# Mutating a minibinder against uracil phosphoribosyltransferase

The target is uracil phosphoribosyltransferase from Halymeniaceae.

Target sequence: MQLNIYIVSHPIIQQLSSQIMNPTLVSQNMYNESYRKLGLLMIYEVMRKWMYIQNIYIKQIDHIQTFCTLKQKESYMILTDLVDSYNFITDALNLIPGVELNHINFRQKLDKMNNCTINMNNKKQQKIIIVNLHINNDILINFLDYLTKEKHVKINQIKIICITCKHQILEKIGNKYPDLNIYTTKIL

Starting binder: GPSPAERRRQMHRLFMRWIEILNERAMTGKNVYMTFNFTDGTDADAKEAELRRMLAEAKAALQ

Folding the sequences together gives this model.
């Protein structure tokens, strides 16, 4: 059982994370912009290993023009509580073409989620990003139980994004969900 | 050998040391990727020694 942790610690990200964690020390405008910027940069880092580029060659009159585009073989989904995280993901949605956004109340009883929340038919290797800004309790673990046991999602389809996470919860996740990739800015 | 309960306490102590290394490396401003294996059956003393060396190296890099 192996816990995989990425701390995204670029100095700009450390500054943005600090502003979000200390909202009384910054203006409301600075706080809101930091939140959007942090979300964009975190998604940028998470997608690094999943996105692939391809070149398209367009014949022009006297030359071939090269156009770099994203390979469209992958299906992407973001699962998050939009009440908490809409500002974090707003700009990031534009980075992921065709991304499906699903609002999840992580605290709601999981059987109520069967009807509309996740379209997990046999569409192969759908890539799932779970955004849970502050991992400080067992709620995420219960949601992962639901995804893996009821929806048959494989752990290698999932990446977790948070701003902070408690080491106690990370220890539980590592014991239960080997190979899960977790991206954070700080471990508490 | 250690009881199952003592093994869990040993793994918890090793995990806390691993967290310290992560936090020290993150202070350099470079992205950090690290893994921790909770089912590693290797010698706990050898693993502790490796983690202590890694922590010392991480602290030295910050000076």
């Amino acid at each position: 059982m192996q816990l995989n942790i990425y701390i995204v610690s670029h100095p700009i990200i450390q500054q943005l994370s600090s502003q979000i964690m200390n909202p009384t020390l910054v203006s409301q405008n600075m706080y809101n912009e930091s939140y959007r910027k942090l979300g964009l940069l975190m998604i940028y880092e998470v997608m690094r290993k999943w996105m692939y580029i391809q070149n398209i060659y367009i014949k022009q009159i006297d030359h071939i023009q090269t156009f770099c585009t994203l390979k469209q073989k992958e299906s992407y989904m973001i699962l998050t509580d939009l009440v908490d995280s809409y500002n974090f993901i707003t700009d990031a949605l534009n980075l992921i073409p065709g991304v499906e956004l699903n609002h999840i109340n992580f605290r709601q009883k999981l059987d109520k989620m069967n009807n509309c929340t996740i379209n997990m038919n046999n569409k192969k290797q759908q890539k799932i990003i779970i955004v849970n800004l502050h991992i400080n309790n067992d709620i995420l673990i219960n949601f992962l139980d639901y995804l893996t046991k009821e929806k048959h999602v494989k752990i290698n389809q999932i990446k977790i994004i948070c701003i902070t996470c408690k080491h106690q919860i990370l220890e539980k996740i590592g014991n239960k969900y080997p190979d899960l990739n977790i991206y954070t800015t700080k471990i508490l | 050998g250690p009881s199952p309960a003592e093994r869990r306490r040993q793994m918890h102590r090793l995990f806390m040391r691993w967290i310290e290394i992560l936090n020290e490396r993150a202070m350099t401003g470079k992205n950090v990727y690290m893994t921790f294996n909770f089912t590693d059956g290797t010698d706990a003393d050898a693993k502790e020694a490796e983690l202590r060396r890694m922590l010392a190296e991480a602290k030295a890099a910050l000076q």

All structures and binding effects here are model predictions, so experiments might show something different.

## The pairing strand and the helix beside it

The first variant is Tyr33→Ala, on the binder strand that pairs with the target's N-terminal strand. The tyrosine lies against target Asn4 and Tyr6. Predicted binding is greatly diminished, and no reliable bound arrangement emerges. The ring probably supplies cover across the paired strands that a methyl group cannot. The starting binder remains the working design.

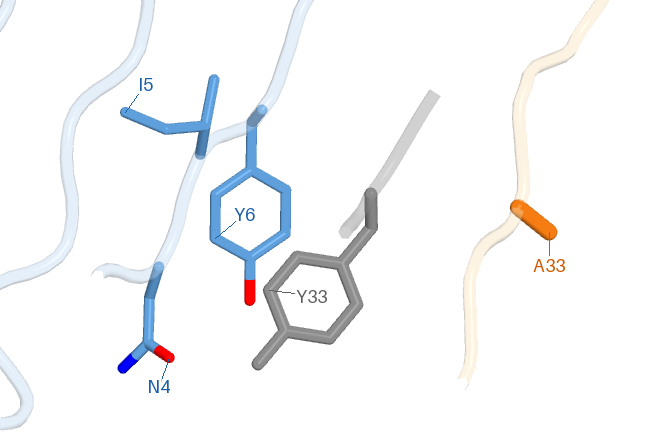
Tyr33→Ala laid onto the earlier pose, with the old side chain gray, the new one orange and target Asn4, Ile5 and Tyr6 blue. Here and below, any dashes link polar atoms that lie close in one sampled model; only those that persist from model to model count as bonds in the text.

Phe15→Leu changes a helix residue that sits among target Leu3, His167, Leu170 and Glu171. This is predicted to be a far poorer binder than the working design, and it cannot be placed with confidence. Leucine is still hydrophobic, so the site seems to need the size or flatness of the ring as well.

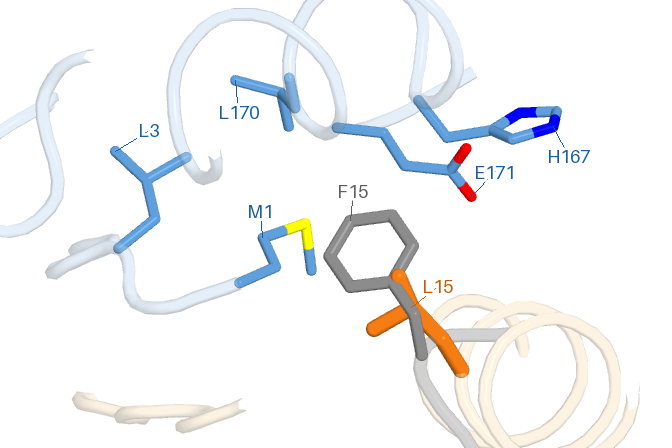
Phe15→Leu beside target Met1, Leu3, His167, Leu170 and Glu171.

Phe38→Lys falls at the end of the binder strand, where the backbone pairs with target Met1 and the ring rests on target Glu171, Gly174 and Asn175. In the model, it seems to hurt binding badly. Lysine keeps the backbone hydrogen bond but loses the packing, while other contacts shift. A flexible, charged chain is apparently a poor substitute for the ring, even with a glutamate nearby.

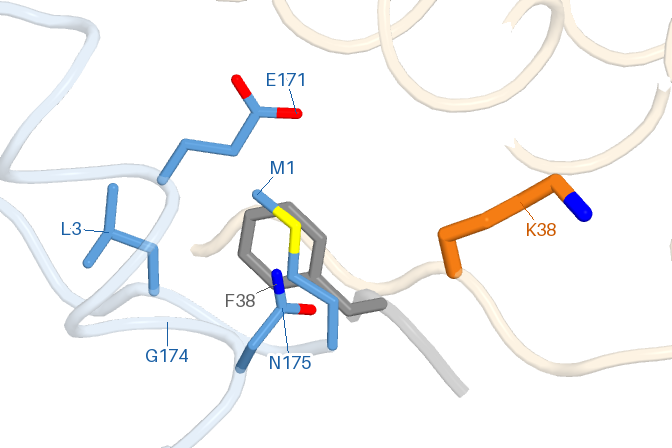
Phe38→Lys with target Met1, Glu171, Gly174 and Asn175.

In Met27→Lys + Asn37→Pro + Thr39→Asp, the original helix methionine has no lasting target contact, the strand asparagine grazes target Met1 and Gln2, and the loop threonine packs against Met1 and hydrogen-bonds to its backbone. The variant is expected to bind far less tightly, and its position on the target is uncertain. Proline could distort the strand, but its effect cannot be separated from the others here.

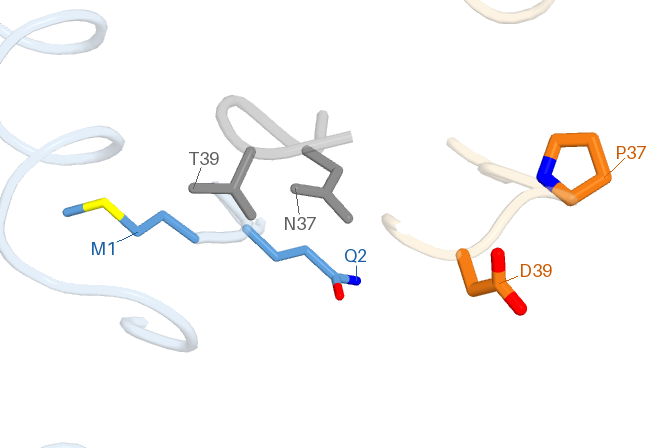
Asn37→Pro + Thr39→Asp laid onto the earlier pose, near target Met1 and Gln2.

Asn23→Gln + Asn31→Pro + Thr39→Asp pairs the same threonine replacement with different partners. Helix residue Asn23 only brushes target Ile7 and Ile187, while loop residue Asn31 lies against target Val8 and hydrogen-bonds to the Ser9 backbone. Predicted affinity is sharply reduced, with no dependable complex to inspect. Disturbing hydrogen bonds at both ends of the binder strand is one possible cause.

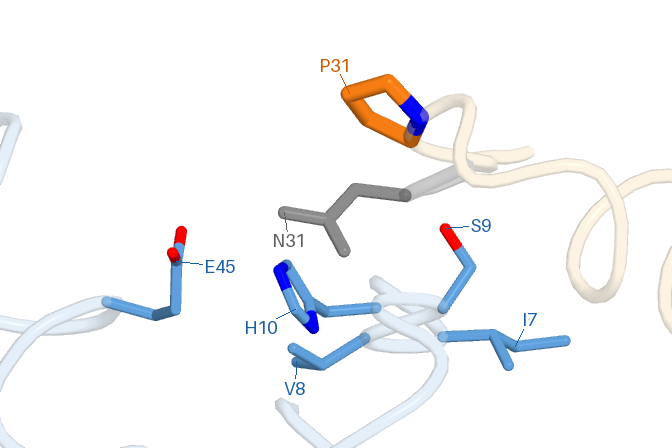
Asn31→Pro with target Ile7, Val8, Ser9, His10 and Glu45.

Next, Ile19→Trp enlarges a helix residue that touches target His167 and Ile187. Computed binding is diminished. Tryptophan keeps both partners, reaches target Leu188 and hydrogen-bonds to the Ile187 backbone. Among other shifts, binder Phe15 loses target Leu170 and binder Phe38 loses target Glu171. The bulky ring may change how the helix sits, though the contacts alone do not explain the decline.

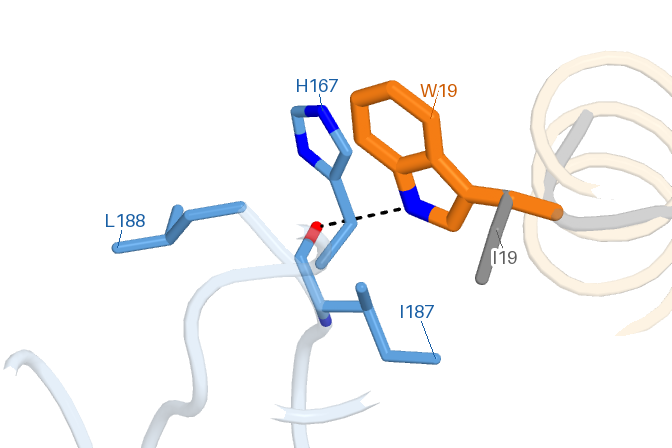
Ile19→Trp with target His167, Ile187 and Leu188.

Phe15→Tyr + Met27→Gln + Thr39→Trp adds a hydroxyl to the ring lying among target Leu3, His167, Leu170 and Glu171. It also replaces the noncontacting methionine and the threonine that holds target Met1. The prediction is a much poorer binder than the working design, without a trustworthy pose. Burying the hydroxyl could be costly, as could losing the threonine's hydrogen bond, but neither is tested alone.

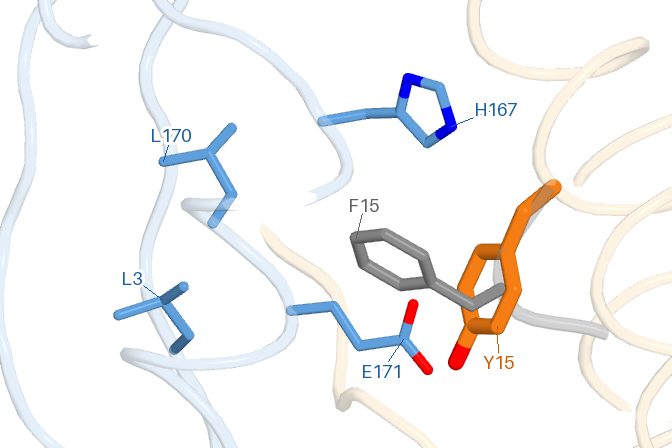
Phe15→Tyr among target Leu3, His167, Leu170 and Glu171.

Met34→Trp + Thr35→Met + Phe36→Leu rewrites the middle of the binder strand. Met34 and Phe36 form backbone hydrogen bonds with target Ile5 and Leu3, respectively, and Thr35 touches target Gln2 and Asn4. The combination seems to hurt modelled binding severely, leaving no clear docking position. All the new residues can still form backbone bonds, so side-chain fit or the binder's own folding is the likelier problem.

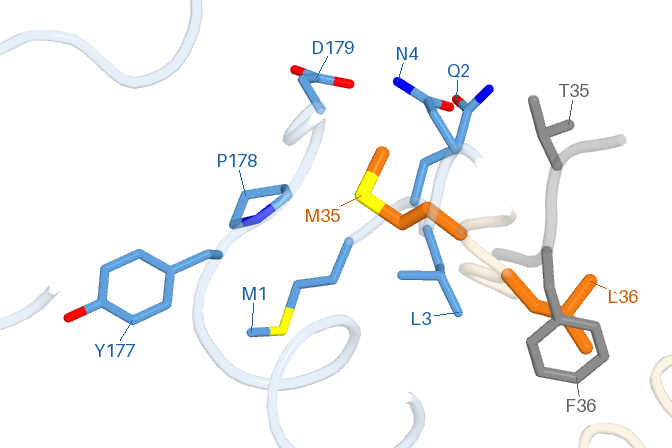
Thr35→Met + Phe36→Leu laid onto the earlier pose, with target residues including Met1, Gln2, Leu3 and Asn4.

Phe15→Ile puts a branched aliphatic chain where the ring meets target Leu3, His167, Leu170 and Glu171. It is expected to leave the binder holding on far less tightly, and the complex is again poorly defined. Like leucine, isoleucine probably cannot fill the space between the target's strand and helix as phenylalanine does.

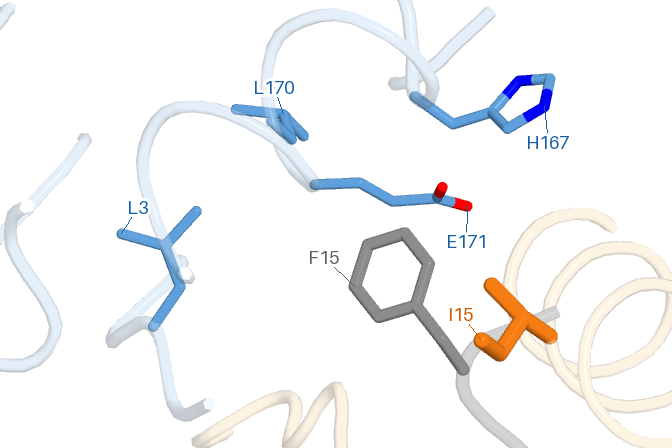
Phe15→Ile with target Leu3, His167, Leu170 and Glu171.

## The connecting loop and the early helix

Lys30→Asp reverses a charge in the loop joining the binder's helix and strand, where the backbone hydrogen-bonds to target Ser9. Predicted affinity is improved, and this becomes the working design. Aspartate keeps the same bond. Elsewhere, binder Met11 gains target Met1 and Glu171, Phe15 trades target Leu170 for Met1, and Thr35 and Phe38 lose some packing. These shifts offer no clear explanation, although aspartate may suit the turn better.

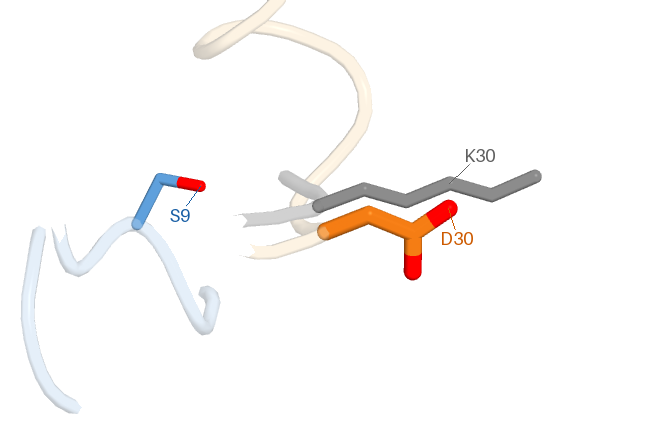
Lys30→Asp beside target Ser9.

Met11→Tyr alters the helix residue that now touches target Met1 and Glu171. Modelled binding is strongly diminished, and the variant has no convincing placement. A rigid aromatic ring may be hard to accommodate where methionine can bend to fit.

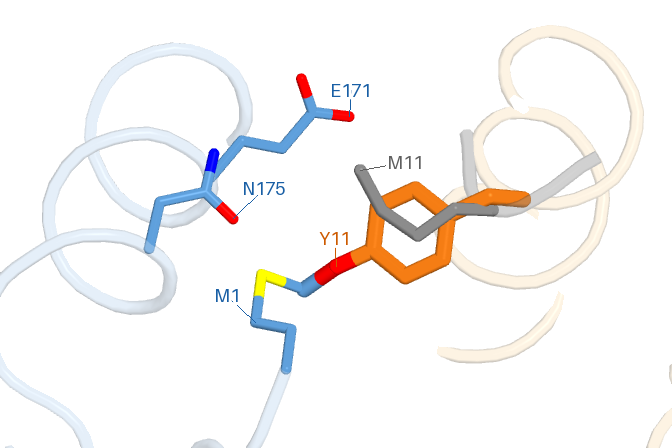
Met11→Tyr with target Met1, Glu171 and Asn175.

Gly29→Ser adds a side chain to a loop residue that skims target Ser9, His10 and Pro11. By prediction, it is likely a poorer binder than the working design. Serine skims only Ser9, and binder Asn31 gains a hydrogen bond from its backbone to that residue. The contacts say little about the cause, but the turn may need backbone angles that glycine adopts more easily.

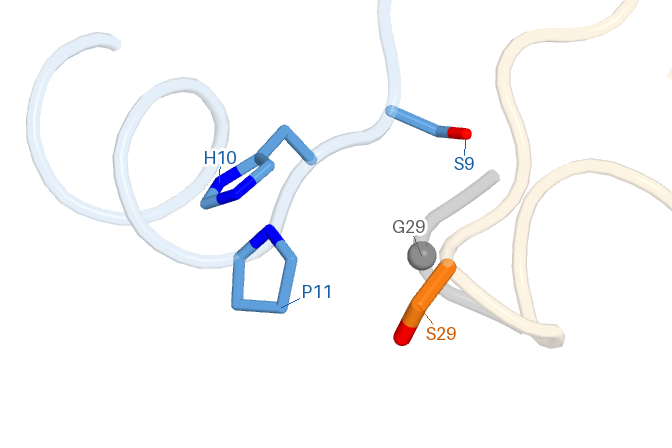
Gly29→Ser near target Ser9, His10 and Pro11.

Met11→Gln swaps the methionine against target Met1 and Glu171 for a polar chain of similar length. It seems to help predicted binding and joins Asp30 in the working design. Glutamine keeps Met1 and exchanges the Glu171 packing for a hydrogen bond to target Asn175, while binder Phe15 regains target Leu170. Unlike tyrosine, it is slender and flexible, which plausibly lets its amide find a partner without crowding the site.

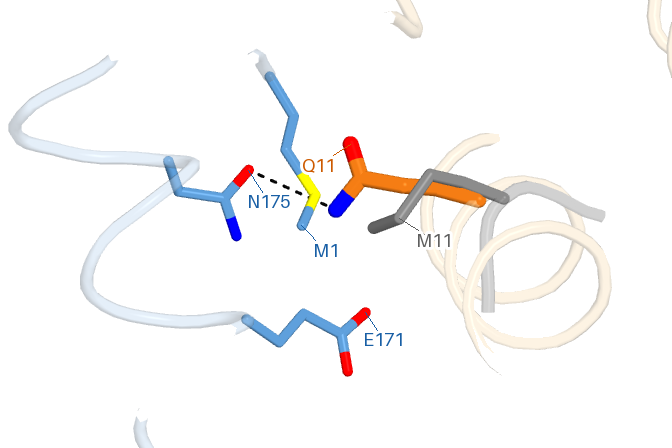
Met11→Gln with target Met1, Glu171 and Asn175.

## Along the target's N-terminal strand

Asn37→Pro now appears alone, replacing the strand residue that lightly touches target Met1 and Gln2. The variant is expected to bind much less tightly. Proline makes the same glancing contacts, which points to a backbone effect. It lacks an amide hydrogen and restricts the chain between binder Phe36 and Phe38, both of which pair with the target. This mutation may also have been enough to spoil the earlier combination containing it.

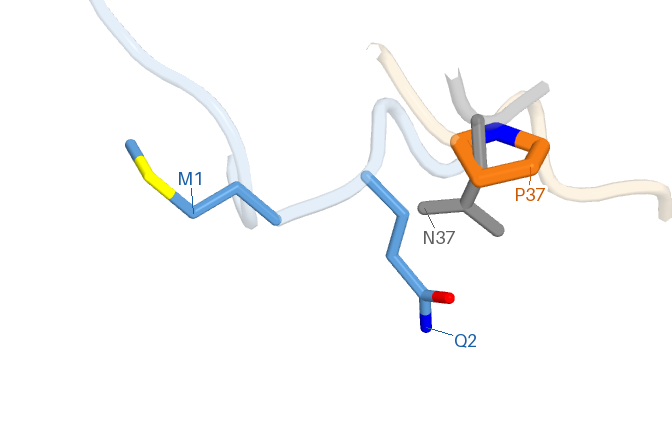
Asn37→Pro beside target Met1 and Gln2.

Arg17→Ile + Trp18→Phe + Leu22→Ala reshapes the middle of the binder helix. Arg17 has no consistent target contact, Trp18 lies on target Leu3 and Ile5, and Leu22 lies on target Ile5 and Ile7. Computed affinity is improved, and all three enter the working design. Phe18 retains only Ile5, Ala22 scarcely reaches Ile7, and binder Ile19 recovers its starting contact with target His167. Smaller side chains may let the helix settle better, but Ile17 could also contribute through the binder's own fold.

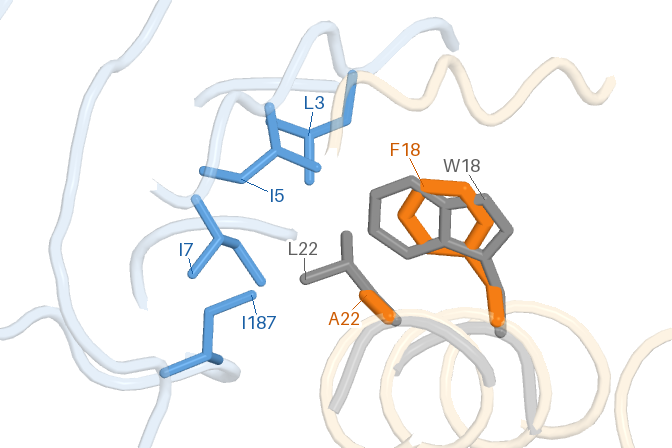
Trp18→Phe + Leu22→Ala with target Leu3, Ile5, Ile7 and Ile187.

Phe15→Asp replaces the ring that now contacts target Met1, Leu3, His167, Leu170 and Glu171. Predicted binding is greatly diminished, with no credible bound structure. Aspartate would leave a largely nonpolar space unfilled and put a negative charge near Glu171. Since the aliphatic replacements also fare badly, losing the ring is probably much of the cost.

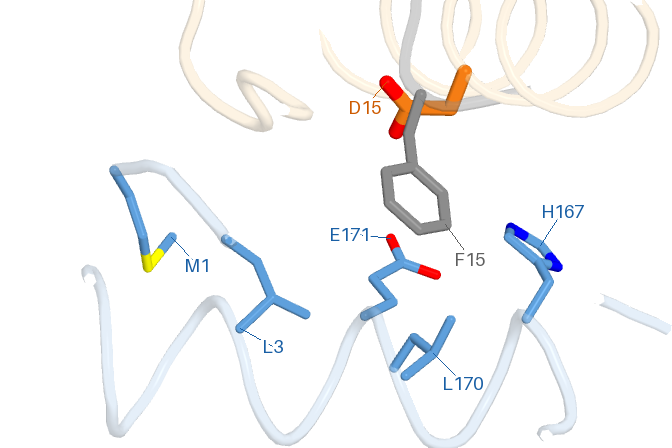
Phe15→Asp among target Met1, Leu3, His167, Leu170 and Glu171.

Phe18→Trp + Ala22→Leu + Asp30→Pro restores the larger helix residues and stiffens the loop. Beforehand, Phe18 touches target Ile5, Ala22 grazes target Ile7, and the Asp30 backbone bonds to target Ser9. This is predicted to be a poorer binder than the working design. Yet Trp18 reaches target Leu3 and Ile5, Leu22 contacts target Ile5, Ile7 and Ile187, and Pro30 keeps the Ser9 bond. The cost could lie in the added bulk, the altered loop or both.

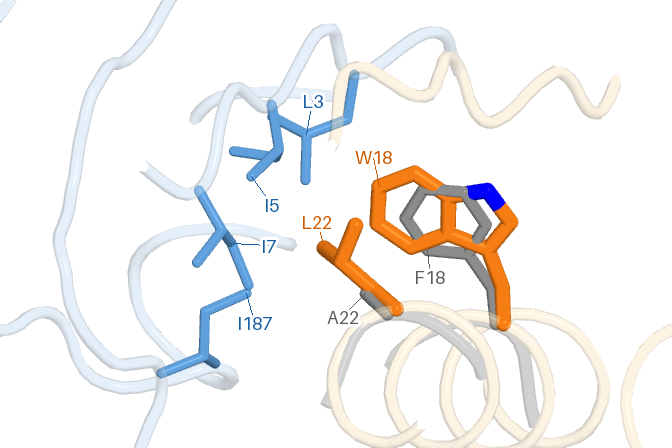
Phe18→Trp + Ala22→Leu with target Leu3, Ile5, Ile7 and Ile187.

## The whole interface

The best design carries Met11→Gln + Arg17→Ile + Trp18→Phe + Leu22→Ala + Lys30→Asp. It is predicted to bind far better than the starting binder, with a confidently modelled interface.

Final binder: GPSPAERRRQQHRLFMIFIEIANERAMTGDNVYMTFNFTDGTDADAKEAELRRMLAEAKAALQ

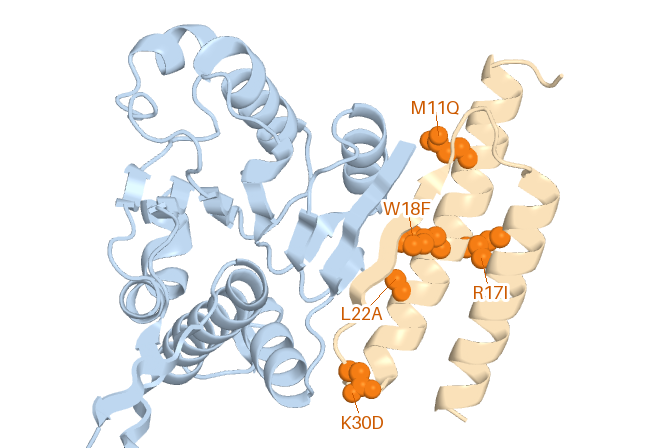
The final complex, with the target pale blue, the binder pale orange and side chains that differ from the start as orange spheres.

The predictions favor a binder strand whose Val32, Met34, Phe36 and Phe38 pair through their backbones with target Ile7, Ile5, Leu3 and Met1. Aromatic side chains support that pairing: binder Tyr33 covers target Tyr6, Phe38 is strongly preferred to lysine, and Phe15 bridges the target's strand and its helix at His167, Leu170 and Glu171. Binder His12, Met16 and Ile19 also contact that helix, though only position 19 is tested.

Around this core, the predictions favor a flexible hydrogen-bonding glutamine at binder position 11, glycine at 29, aspartate at 30, and Ile17, Phe18 and Ala22 as a set. They argue against replacing Phe15, trimming Tyr33 to alanine, putting proline at 37, or placing large aromatics at 11 or 19. Extra contacts are an unreliable guide here, since bulkier helix residues can touch more of the target while lowering predicted affinity.